Variants of an antibody Fv modelled against CutA

The target is the divalent-cation tolerance protein CutA: MAKKPIIIMVMCASRKEARRIADRLLIKRLVACANIVSGVESKFWWEGKIDSASETLLMMKTVKANFKKVEAAVLSLHSYEIPEIIAAPITAGSKSYFSWIEKSVRA

The starting Fv, numbered sequentially along each chain, is: VH: QITLKESGPTLVKPTQTLTLTCTVSGFSLSSYGINWIRQPPGKALEWLGVIHFYDEKYYNAAFMSRLTITKDNSKNQVVLTMNNMDPVDTATYYCARPDKPRQIRYLGYWGQGTLVTVSS VL: DIQMTQSPSSLSASVGDRVTITCKASQDGNVPVAWYQQKPGKAPKLLIYDDDDRATGVPDRFSGSGYGTDFTFTISSLQPEDIATYFCQQLYNYRATFGQGTKLEIK

Predicted starting complex, target first:
Amino acid sequence: MAKKPIIIMVMCASRKEARRIADRLLIKRLVACANIVSGVESKFWWEGKIDSASETLLMMKTVKANFKKVEAAVLSLHSYEIPEIIAAPITAGSKSYFSWIEKSVRA
Amino acid sequence: QITLKESGPTLVKPTQTLTLTCTVSGFSLSSYGINWIRQPPGKALEWLGVIHFYDEKYYNAAFMSRLTITKDNSKNQVVLTMNNMDPVDTATYYCARPDKPRQIRYLGYWGQGTLVTVSS
Amino acid sequence: DIQMTQSPSSLSASVGDRVTITCKASQDGNVPVAWYQQKPGKAPKLLIYDDDDRATGVPDRFSGSGYGTDFTFTISSLQPEDIATYFCQQLYNYRATFGQGTKLEIK
């Protein structure tokens, strides 16, 4: 349970923000790796209308036990008033990759 | 056109409560937070607090025991209330809004400021 | 909270000079810095955000840089209209802090 691998997704206002958050979480060993994807077109409901924004996706792999620490760090660093911080379980992957995730982080 | 305007008394006696109103135009308080900042004459900017567009509030620890920030979206108003005023609280008080929607970090729009003098 | 210490507190320079102002954060919050210009009797104006991005309409002579706890604001060629007080600002854990200001004058 606590060692189960998860993906954490954070939507960032910019590539610079995504890098800052990723670097801090990696240095603290809270995540094993980070993928930064620029040029994300976001569409969402806002004040009764569909609005849009250009954003950057920060996707990270870690263990479930680290979610709350990752969340707290992201909240302290993020530029949004209500940042998107969500997680999904990794239901399948190679044993060697899962072992690497677990060894790379401090739970 | 985006505007913010501070209004309220310009003279307050020690121990009294200060109430300042920030009236906004050209944007919705449901989309932007409002910050309060003050500046004593000839001194540095001091951040007092913020009310976010989702109504979360954060205050400077040095002032949090005597500060309240409230808002009324339908009136386009944000109200700063500061209890137990002292002559050291003499300052120009500003309200300010973030540069872009949903972000909290960079204050792109400021009111003209209102000088509040605290003296007997 | 992170405290911001600016230096120098005042500065005199000639038109055409390169002017440098620094801010030092009391600890590394891994968050970006903004720079504001304030002319006498006026509200502050945002010049630089996200460490090194210029706000709309801000001339190229204004720039910012920094890493960790040390942040720098530069005017590459001082103009007479640049007489003002300059403030740095950081936001960490939902709370903003300003440097104490640098008063810039023409010789």
């Amino acid at each position: 349970m606590a060692k189960k691998p998860i993906i954490i997704m954070v939507m960032c206002a910019s590539r610079k923000e995504a890098r800052r958050i990723a670097d801090r979480l990696l240095i603290k060993r809270l995540v094993a790796c980070a993928n930064i994807v620029s040029g994300v077109e976001s569409k969402f409901w806002w004040e009764g209308k569909i609005d849009s924004a250009s954003e950057t996706l920060l996707m990270m792999k870690t263990v479930k036990a680290n979610f709350k620490k990752v969340e707290a760090a992201v909240l302290s660093l993020h530029s949004y008033e209500i940042p998107e911080i969500i997680a999904a379980p990794i239901t399948a992957g190679s044993k060697s990759y899962f072992s690497w995730i677990e060894k790379s982080v401090r739970a | 056109q985006i505007t913010l305007k501070e209004s309220g008394p310009t003279l307050v006696k020690p121990t009294q409560t200060l109430t300042l109103t920030c009236t906004v135009s050209g944007f919705s308080l449901s989309s932007y937070g409002i910050n309060w900042i003050r500046q004593p004459p000839g001194k540095a900017l001091e951040w007092l607090g913020v009310i976010h567009f989702y109504d979360e509030k954060y205050y400077n620890a040095a002032f949090m025991s005597r500060l309240t920030i409230t808002k009324d979206n339908s009136k386009n108003q944000v109200v700063l209330t500061m209890n137990n005023m002292d002559p050291v609280d003499t300052a120009t008080y500003y309200c300010a809004r973030p540069d872009k929607p949903r972000q909290i970090r960079y204050l792109g729009y400021w009111g003209q400021g209102t000088l509040v003098t605290v003296s007997s | 909270d992170i405290q911001m210490t600016q230096s120098p507190s005042s500065l005199s320079a000639s038109v055409g000079d390169r002017v440098t102002i620094t801010c030092k954060a009391s600890q590394d919050g891994n968050v970006p810095v903004a720079w504001y210009q304030q002319k006498p009797g006026k509200a502050p104006k945002l010049l630089i955000y996200d460490d090194d991005d210029r706000a709309t309409g801000v001339p190229d002579r204004f720039s910012g840089s920094g890493y960790g706890t040390d942040f720098t604001f530069t005017i590459s060629s001082l103009q007479p209209e640049d007489i003002a007080t300059y403030f740095c600002q950081q936001l960490y854990n939902y709370r903003a802090t300003f440097g104490q200001g640098t008063k810039l004058e023409i010789k």

All structures and effects on binding described here are computed predictions, with no experiment behind them.

The first candidate has aspartate in place of VL Tyr92, a CDR-L3 residue resting against CutA Leu77. The substitution is predicted to be harmless but brings no gain, so the parent sequence, the best design so far, stands. The aspartate only grazes CutA Ser76, and new backbone hydrogen bonds elsewhere may offset the lost packing.

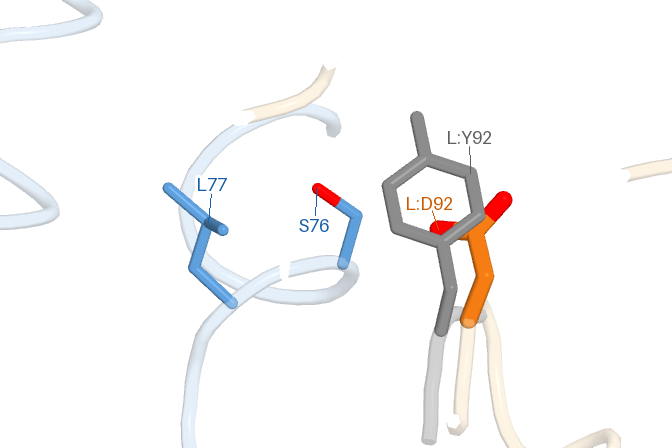
Aspartate (orange) in place of VL Tyr92 (gray), with CutA Ser76 and Leu77 (blue). Only one of the repeated predictions is pictured each time, with dashes for its possible hydrogen bonds; the text counts only contacts that most of the models share.

Histidine in place of VH Arg102 alters a CDR-H3 residue that lies against CutA Phe44 and shares a backbone hydrogen bond with CutA Glu81. This is predicted to be harmful, and arginine stays. The modelled pose is too uncertain to show why.

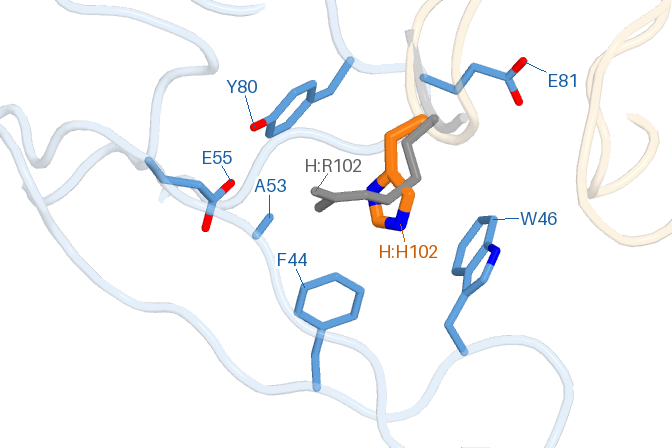
Histidine in place of VH Arg102, near CutA Phe44, Trp46, Tyr80 and Glu81.

In CDR-H2, leucine is tried in place of VH His52, which both touches and hydrogen-bonds to CutA Glu81. Predicted to be helpful, it enters the parent sequence. Leucine keeps the packing without the hydrogen bond, while the backbone of VH Gly33 now bonds to the glutamate. The substitution may let that residue settle closer to CDR-H1.

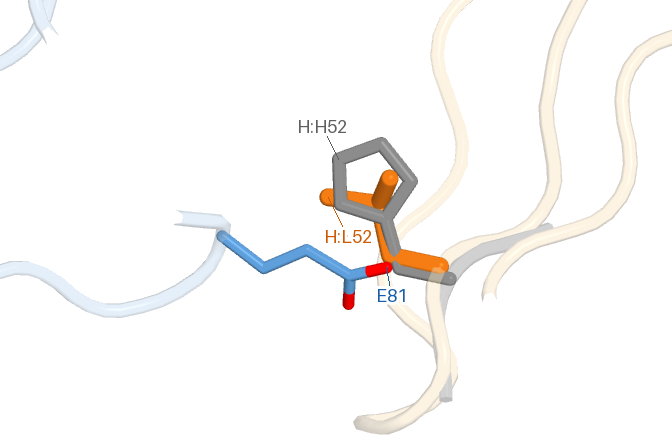
Leucine in place of VH His52, beside CutA Glu81.

The next candidate combines tyrosine in place of VH Phe53, which contacts CutA Trp46, Glu81 and Ile82, with leucine in place of VH Gln103, which contacts CutA Tyr80. The pair is predicted to be neutral and is not kept. Tyrosine reproduces the phenylalanine's contacts, as their shared ring would suggest, and leucine adds packing against CutA Ser79 without evident benefit.

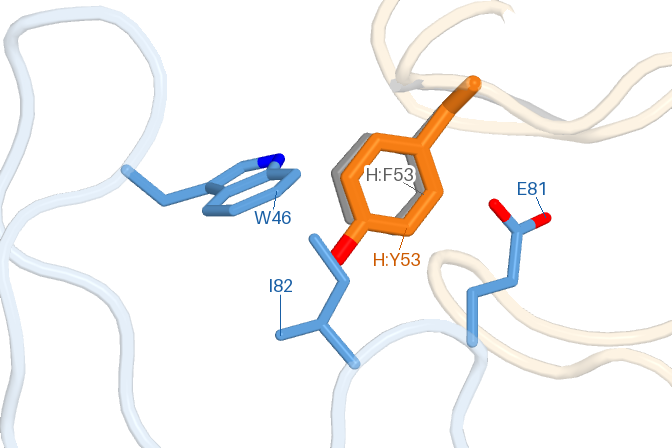
Tyrosine in place of VH Phe53, with CutA Trp46, Glu81 and Ile82.

Threonine in place of VH Ser30 modifies a CDR-H1 residue hydrogen-bonded to CutA Glu47. The prediction is a harmless exchange with no advantage, and serine remains. Threonine also carries a hydroxyl and preserves the bond, so its extra methyl seems to matter little.

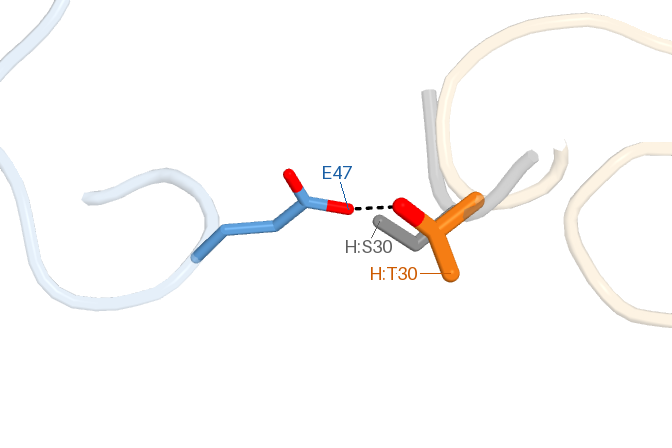
Threonine in place of VH Ser30, beside CutA Glu47.

Leucine is then put in place of VH Arg102, which in the current parent sequence lies against CutA Phe44 and Trp46 and forms a salt bridge with CutA Asp51. It is predicted to be harmful and is dropped. The Trp46 contact and the backbone bond to CutA Glu81 survive, but the Phe44 contact and salt bridge go, and a hydrocarbon side chain probably offers nothing to replace them.

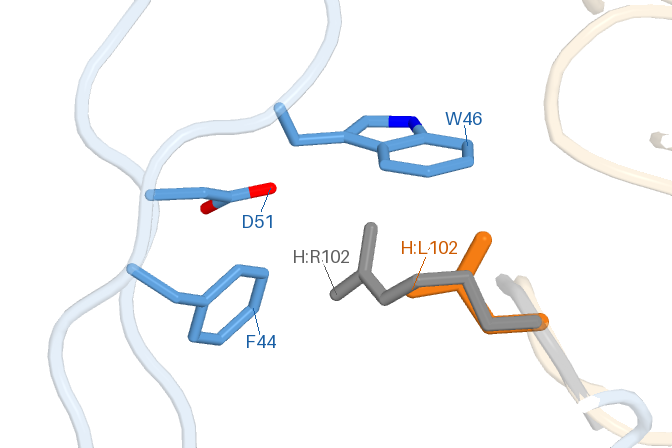
Leucine in place of VH Arg102, with CutA Phe44, Trp46 and Asp51.

Asparagine in place of VH Arg102 starts from the same contacts. Here the predicted effect is neutral, and the parent sequence is unchanged. Asparagine also gives up CutA Phe44 and Asp51, yet it meets Trp46 and Tyr80 and hydrogen-bonds to the target backbone at Glu81 and Ile82. These bonds plausibly compensate, implying that a positive charge is dispensable.

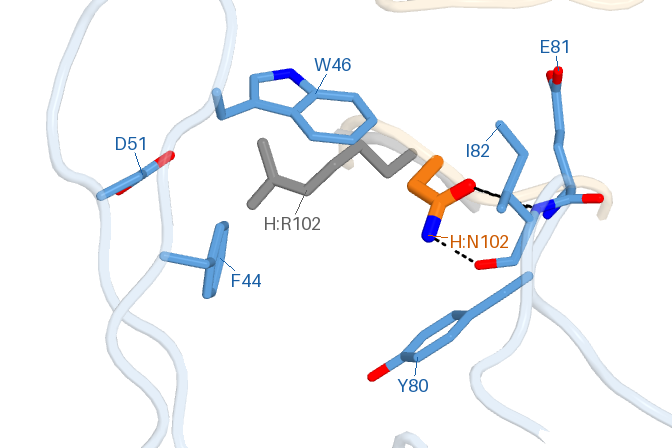
Asparagine in place of VH Arg102, with CutA Trp46, Asp51, Tyr80, Glu81 and Ile82.

Another candidate has histidine in place of VH Leu52, which touches CutA Glu81, and leucine in place of VH Arg102, the partner of CutA Phe44, Trp46 and Asp51. The combination is predicted to be very harmful and is discarded. No reliable pose emerges, but the loss exceeds that from VH Leu102 alone, consistent with the preference for leucine over histidine at VH position 52.

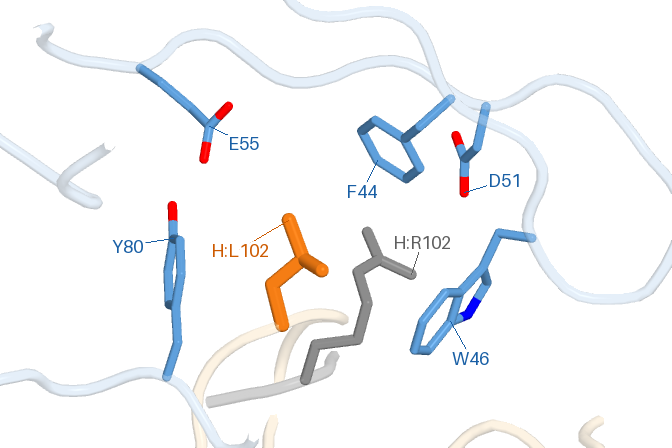
Leucine in place of VH Arg102, near CutA Phe44, Trp46, Asp51 and Tyr80.

Leucine in place of VH Arg102 is next paired with aspartate in place of VH Ser31, a CDR-H1 residue hydrogen-bonded to CutA Trp46. Together they are predicted to be harmful, and neither is retained. Aspartate keeps the bond but brings its negative charge near CutA Glu47. Repulsion is possible, although the leucine, again lacking the salt bridge, could account for the loss by itself.

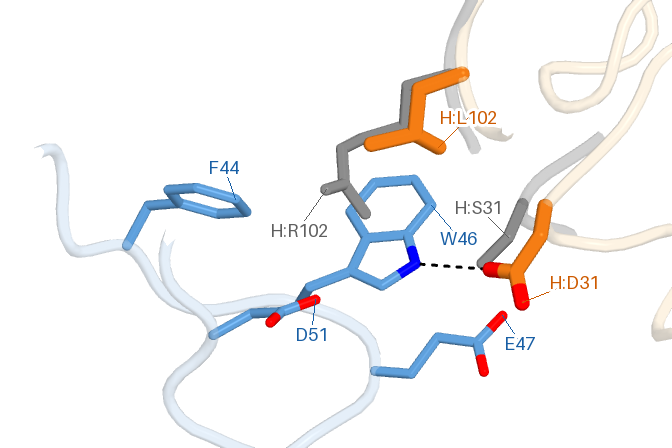
Leucine in place of VH Arg102 and aspartate in place of VH Ser31, with CutA Phe44, Trp46, Glu47 and Asp51.

One candidate alters both chains, with lysine in place of VH Phe53 and tryptophan in place of VL Asp50. The phenylalanine contacts CutA Trp46, Glu81 and Ile82, while the CDR-L2 aspartate forms salt bridges with CutA Lys16 and Arg20. Predicted to be harmful, the pair is set aside. On the target, the new lysine no longer reaches Ile82, and the tryptophan lies against Lys16, Glu17 and Arg20 without pairing charges. Either loss could be responsible.

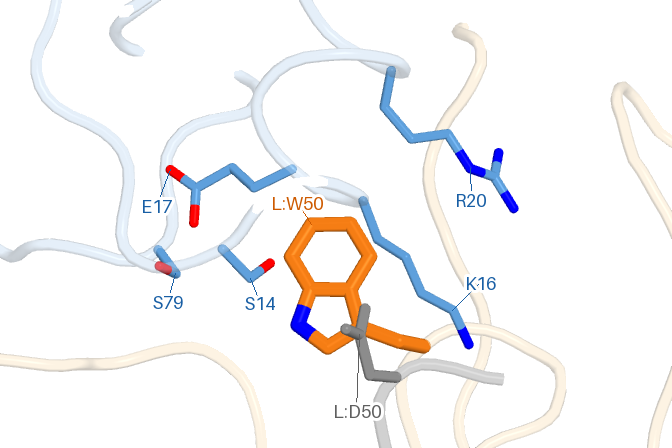
Tryptophan in place of VL Asp50, with CutA Lys16, Glu17 and Arg20.

Arginine in place of VH Leu52, the neighbour of CutA Glu81, comes with valine in place of VL Tyr94, which brushes CutA Leu75 and Glu81 from CDR-L3. The result is predicted to be harmless, though not an advance, so the parent sequence holds. Arginine leans on the glutamate much as leucine does, without a salt bridge. Valine makes no lasting contact, but there is apparently little to lose.

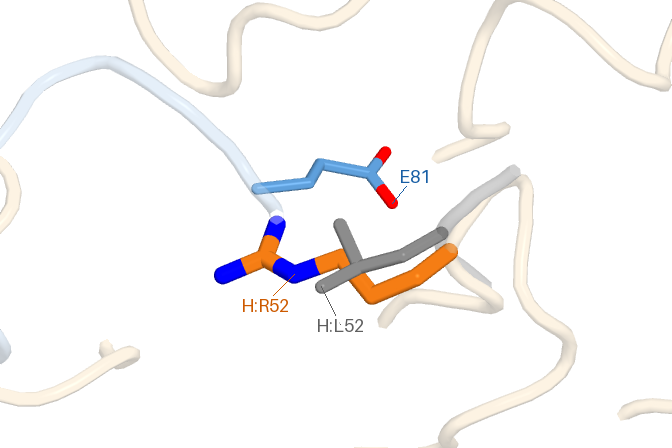
Arginine in place of VH Leu52, beside CutA Glu81.

Phenylalanine in place of VH Tyr32 removes a hydroxyl from a CDR-H1 residue that scarcely reaches CutA Glu81. It is predicted to be neutral and is not adopted. The contact remains marginal, suggesting that the hydroxyl contributes little.

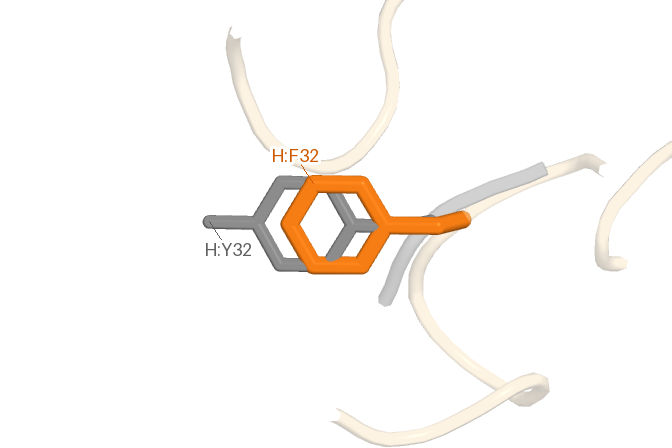
Phenylalanine in place of VH Tyr32, with no CutA residue near enough to draw.

Histidine in place of VH Gln103, which sits against CutA Tyr80, is combined with isoleucine in place of VL Asp28, a CDR-L1 residue in faint contact with CutA Arg24. This candidate is predicted to be helpful, and both substitutions join the parent sequence. Each keeps its predecessor's contact. Nearby, the VL Gly29 backbone bonds to CutA Arg24 and VL Asn30 meets CutA Arg20, while VL Val31 leaves CutA Leu77. These shifts do not clearly explain the gain, and neither substitution can be credited alone.

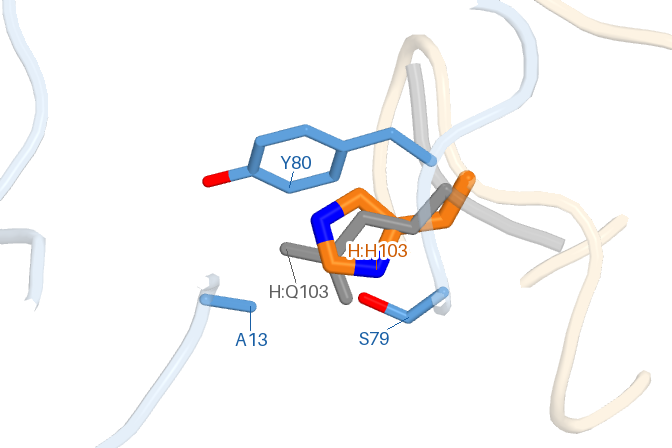
Histidine in place of VH Gln103, with CutA Ala13, Ser79 and Tyr80.

Lysine in place of VH Ile104 changes a CDR-H3 residue that touches CutA Ser79 and Glu81 and pairs backbone to backbone with that serine. The substitution is predicted to be helpful and is carried forward. Lysine retains these contacts, adds packing against CutA Tyr80 and hydrogen-bonds to the target backbone at Leu75 and His78. Its long hydrocarbon stem probably stands in for isoleucine while its amino group reaches carbonyls at the end of a helix.

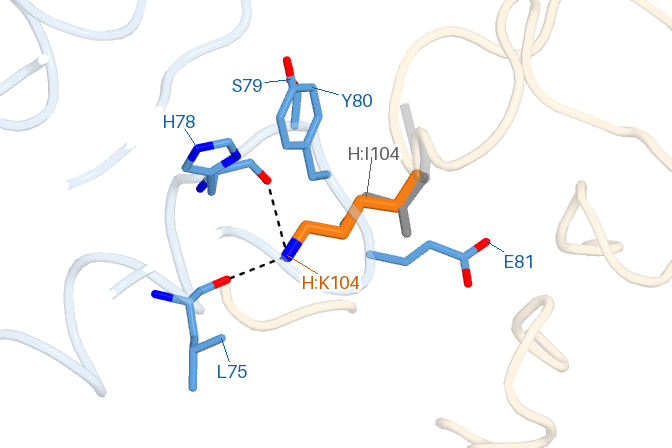
Lysine in place of VH Ile104, with CutA Leu75, His78, Ser79, Tyr80 and Glu81.

Tyrosine in place of VH Phe53, still adjoining CutA Trp46, Glu81 and Ile82, is now tried alone. It is predicted to be harmless but no better, and phenylalanine stays. All contacts persist, which suggests that the ring does the work.

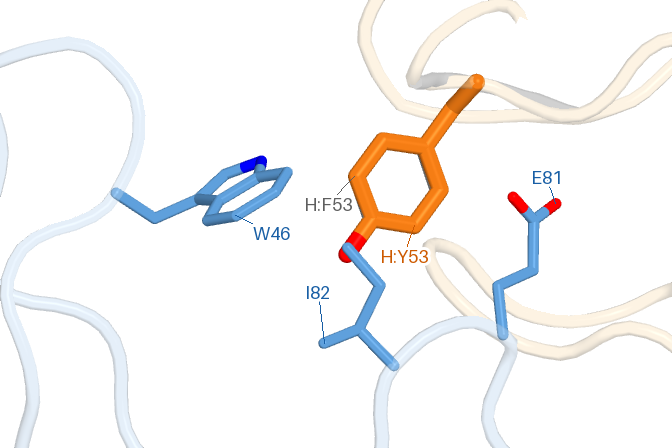
Tyrosine in place of VH Phe53, beside CutA Trp46, Glu81 and Ile82.

Arginine in place of VH Leu52 and asparagine in place of VH Phe53 change adjacent residues that both contact CutA Glu81, the second also reaching Trp46 and Ile82. The pair is predicted to be strongly harmful and is rejected. Arginine gains a salt bridge to the glutamate, but asparagine loses the other two contacts, and VH Ser31, Gly33 and Lys104 each lose hydrogen bonding. Since arginine is tolerated in an earlier candidate, the missing ring is the likelier cause, though its effect is not isolated.

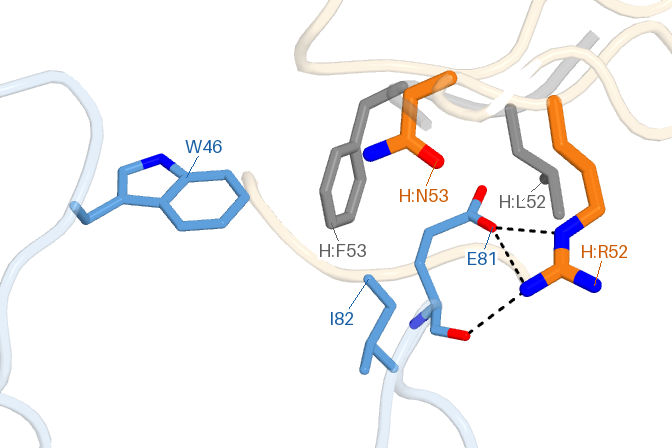
Asparagine in place of VH Phe53 and arginine in place of VH Leu52, with CutA Trp46, Glu81 and Ile82.

The best design carries VH Leu52, His103 and Lys104 together with VL Ile28. Its interface is modelled with confidence, and it is predicted to be far better than the start.

Its sequence is: VH: QITLKESGPTLVKPTQTLTLTCTVSGFSLSSYGINWIRQPPGKALEWLGVILFYDEKYYNAAFMSRLTITKDNSKNQVVLTMNNMDPVDTATYYCARPDKPRHKRYLGYWGQGTLVTVSS VL: DIQMTQSPSSLSASVGDRVTITCKASQIGNVPVAWYQQKPGKAPKLLIYDDDDRATGVPDRFSGSGYGTDFTFTISSLQPEDIATYFCQQLYNYRATFGQGTKLEIK

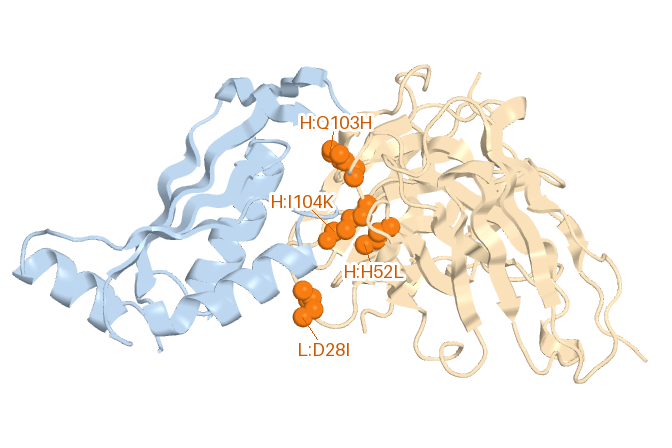
The final complex, with CutA in pale blue, the Fv in pale orange and the substituted side chains as orange spheres.

The predictions favor a binder whose VH loops enclose the CutA loop from His78 to Ile82 and the neighbouring Trp46. In VH, this means leucine over histidine at position 52, an aromatic ring at 53, and lysine at 104 to reach the target backbone. VH position 102 suits arginine or asparagine, both of which combine packing with polar side-chain contacts. VH His103 and VL Ile28 are supported only as a pair, while VH positions 30 and 32 and VL position 92 tolerate the substitutions tried.

In VL, the CDR-L2 aspartates at positions 50 to 53 complement CutA Lys16 and Arg20 and appear worth preserving. The predictions argue against leucine or histidine at VH position 102 and, less directly because the evidence comes from paired substitutions, against removing the ring at VH position 53 or the negative charge at VL position 50.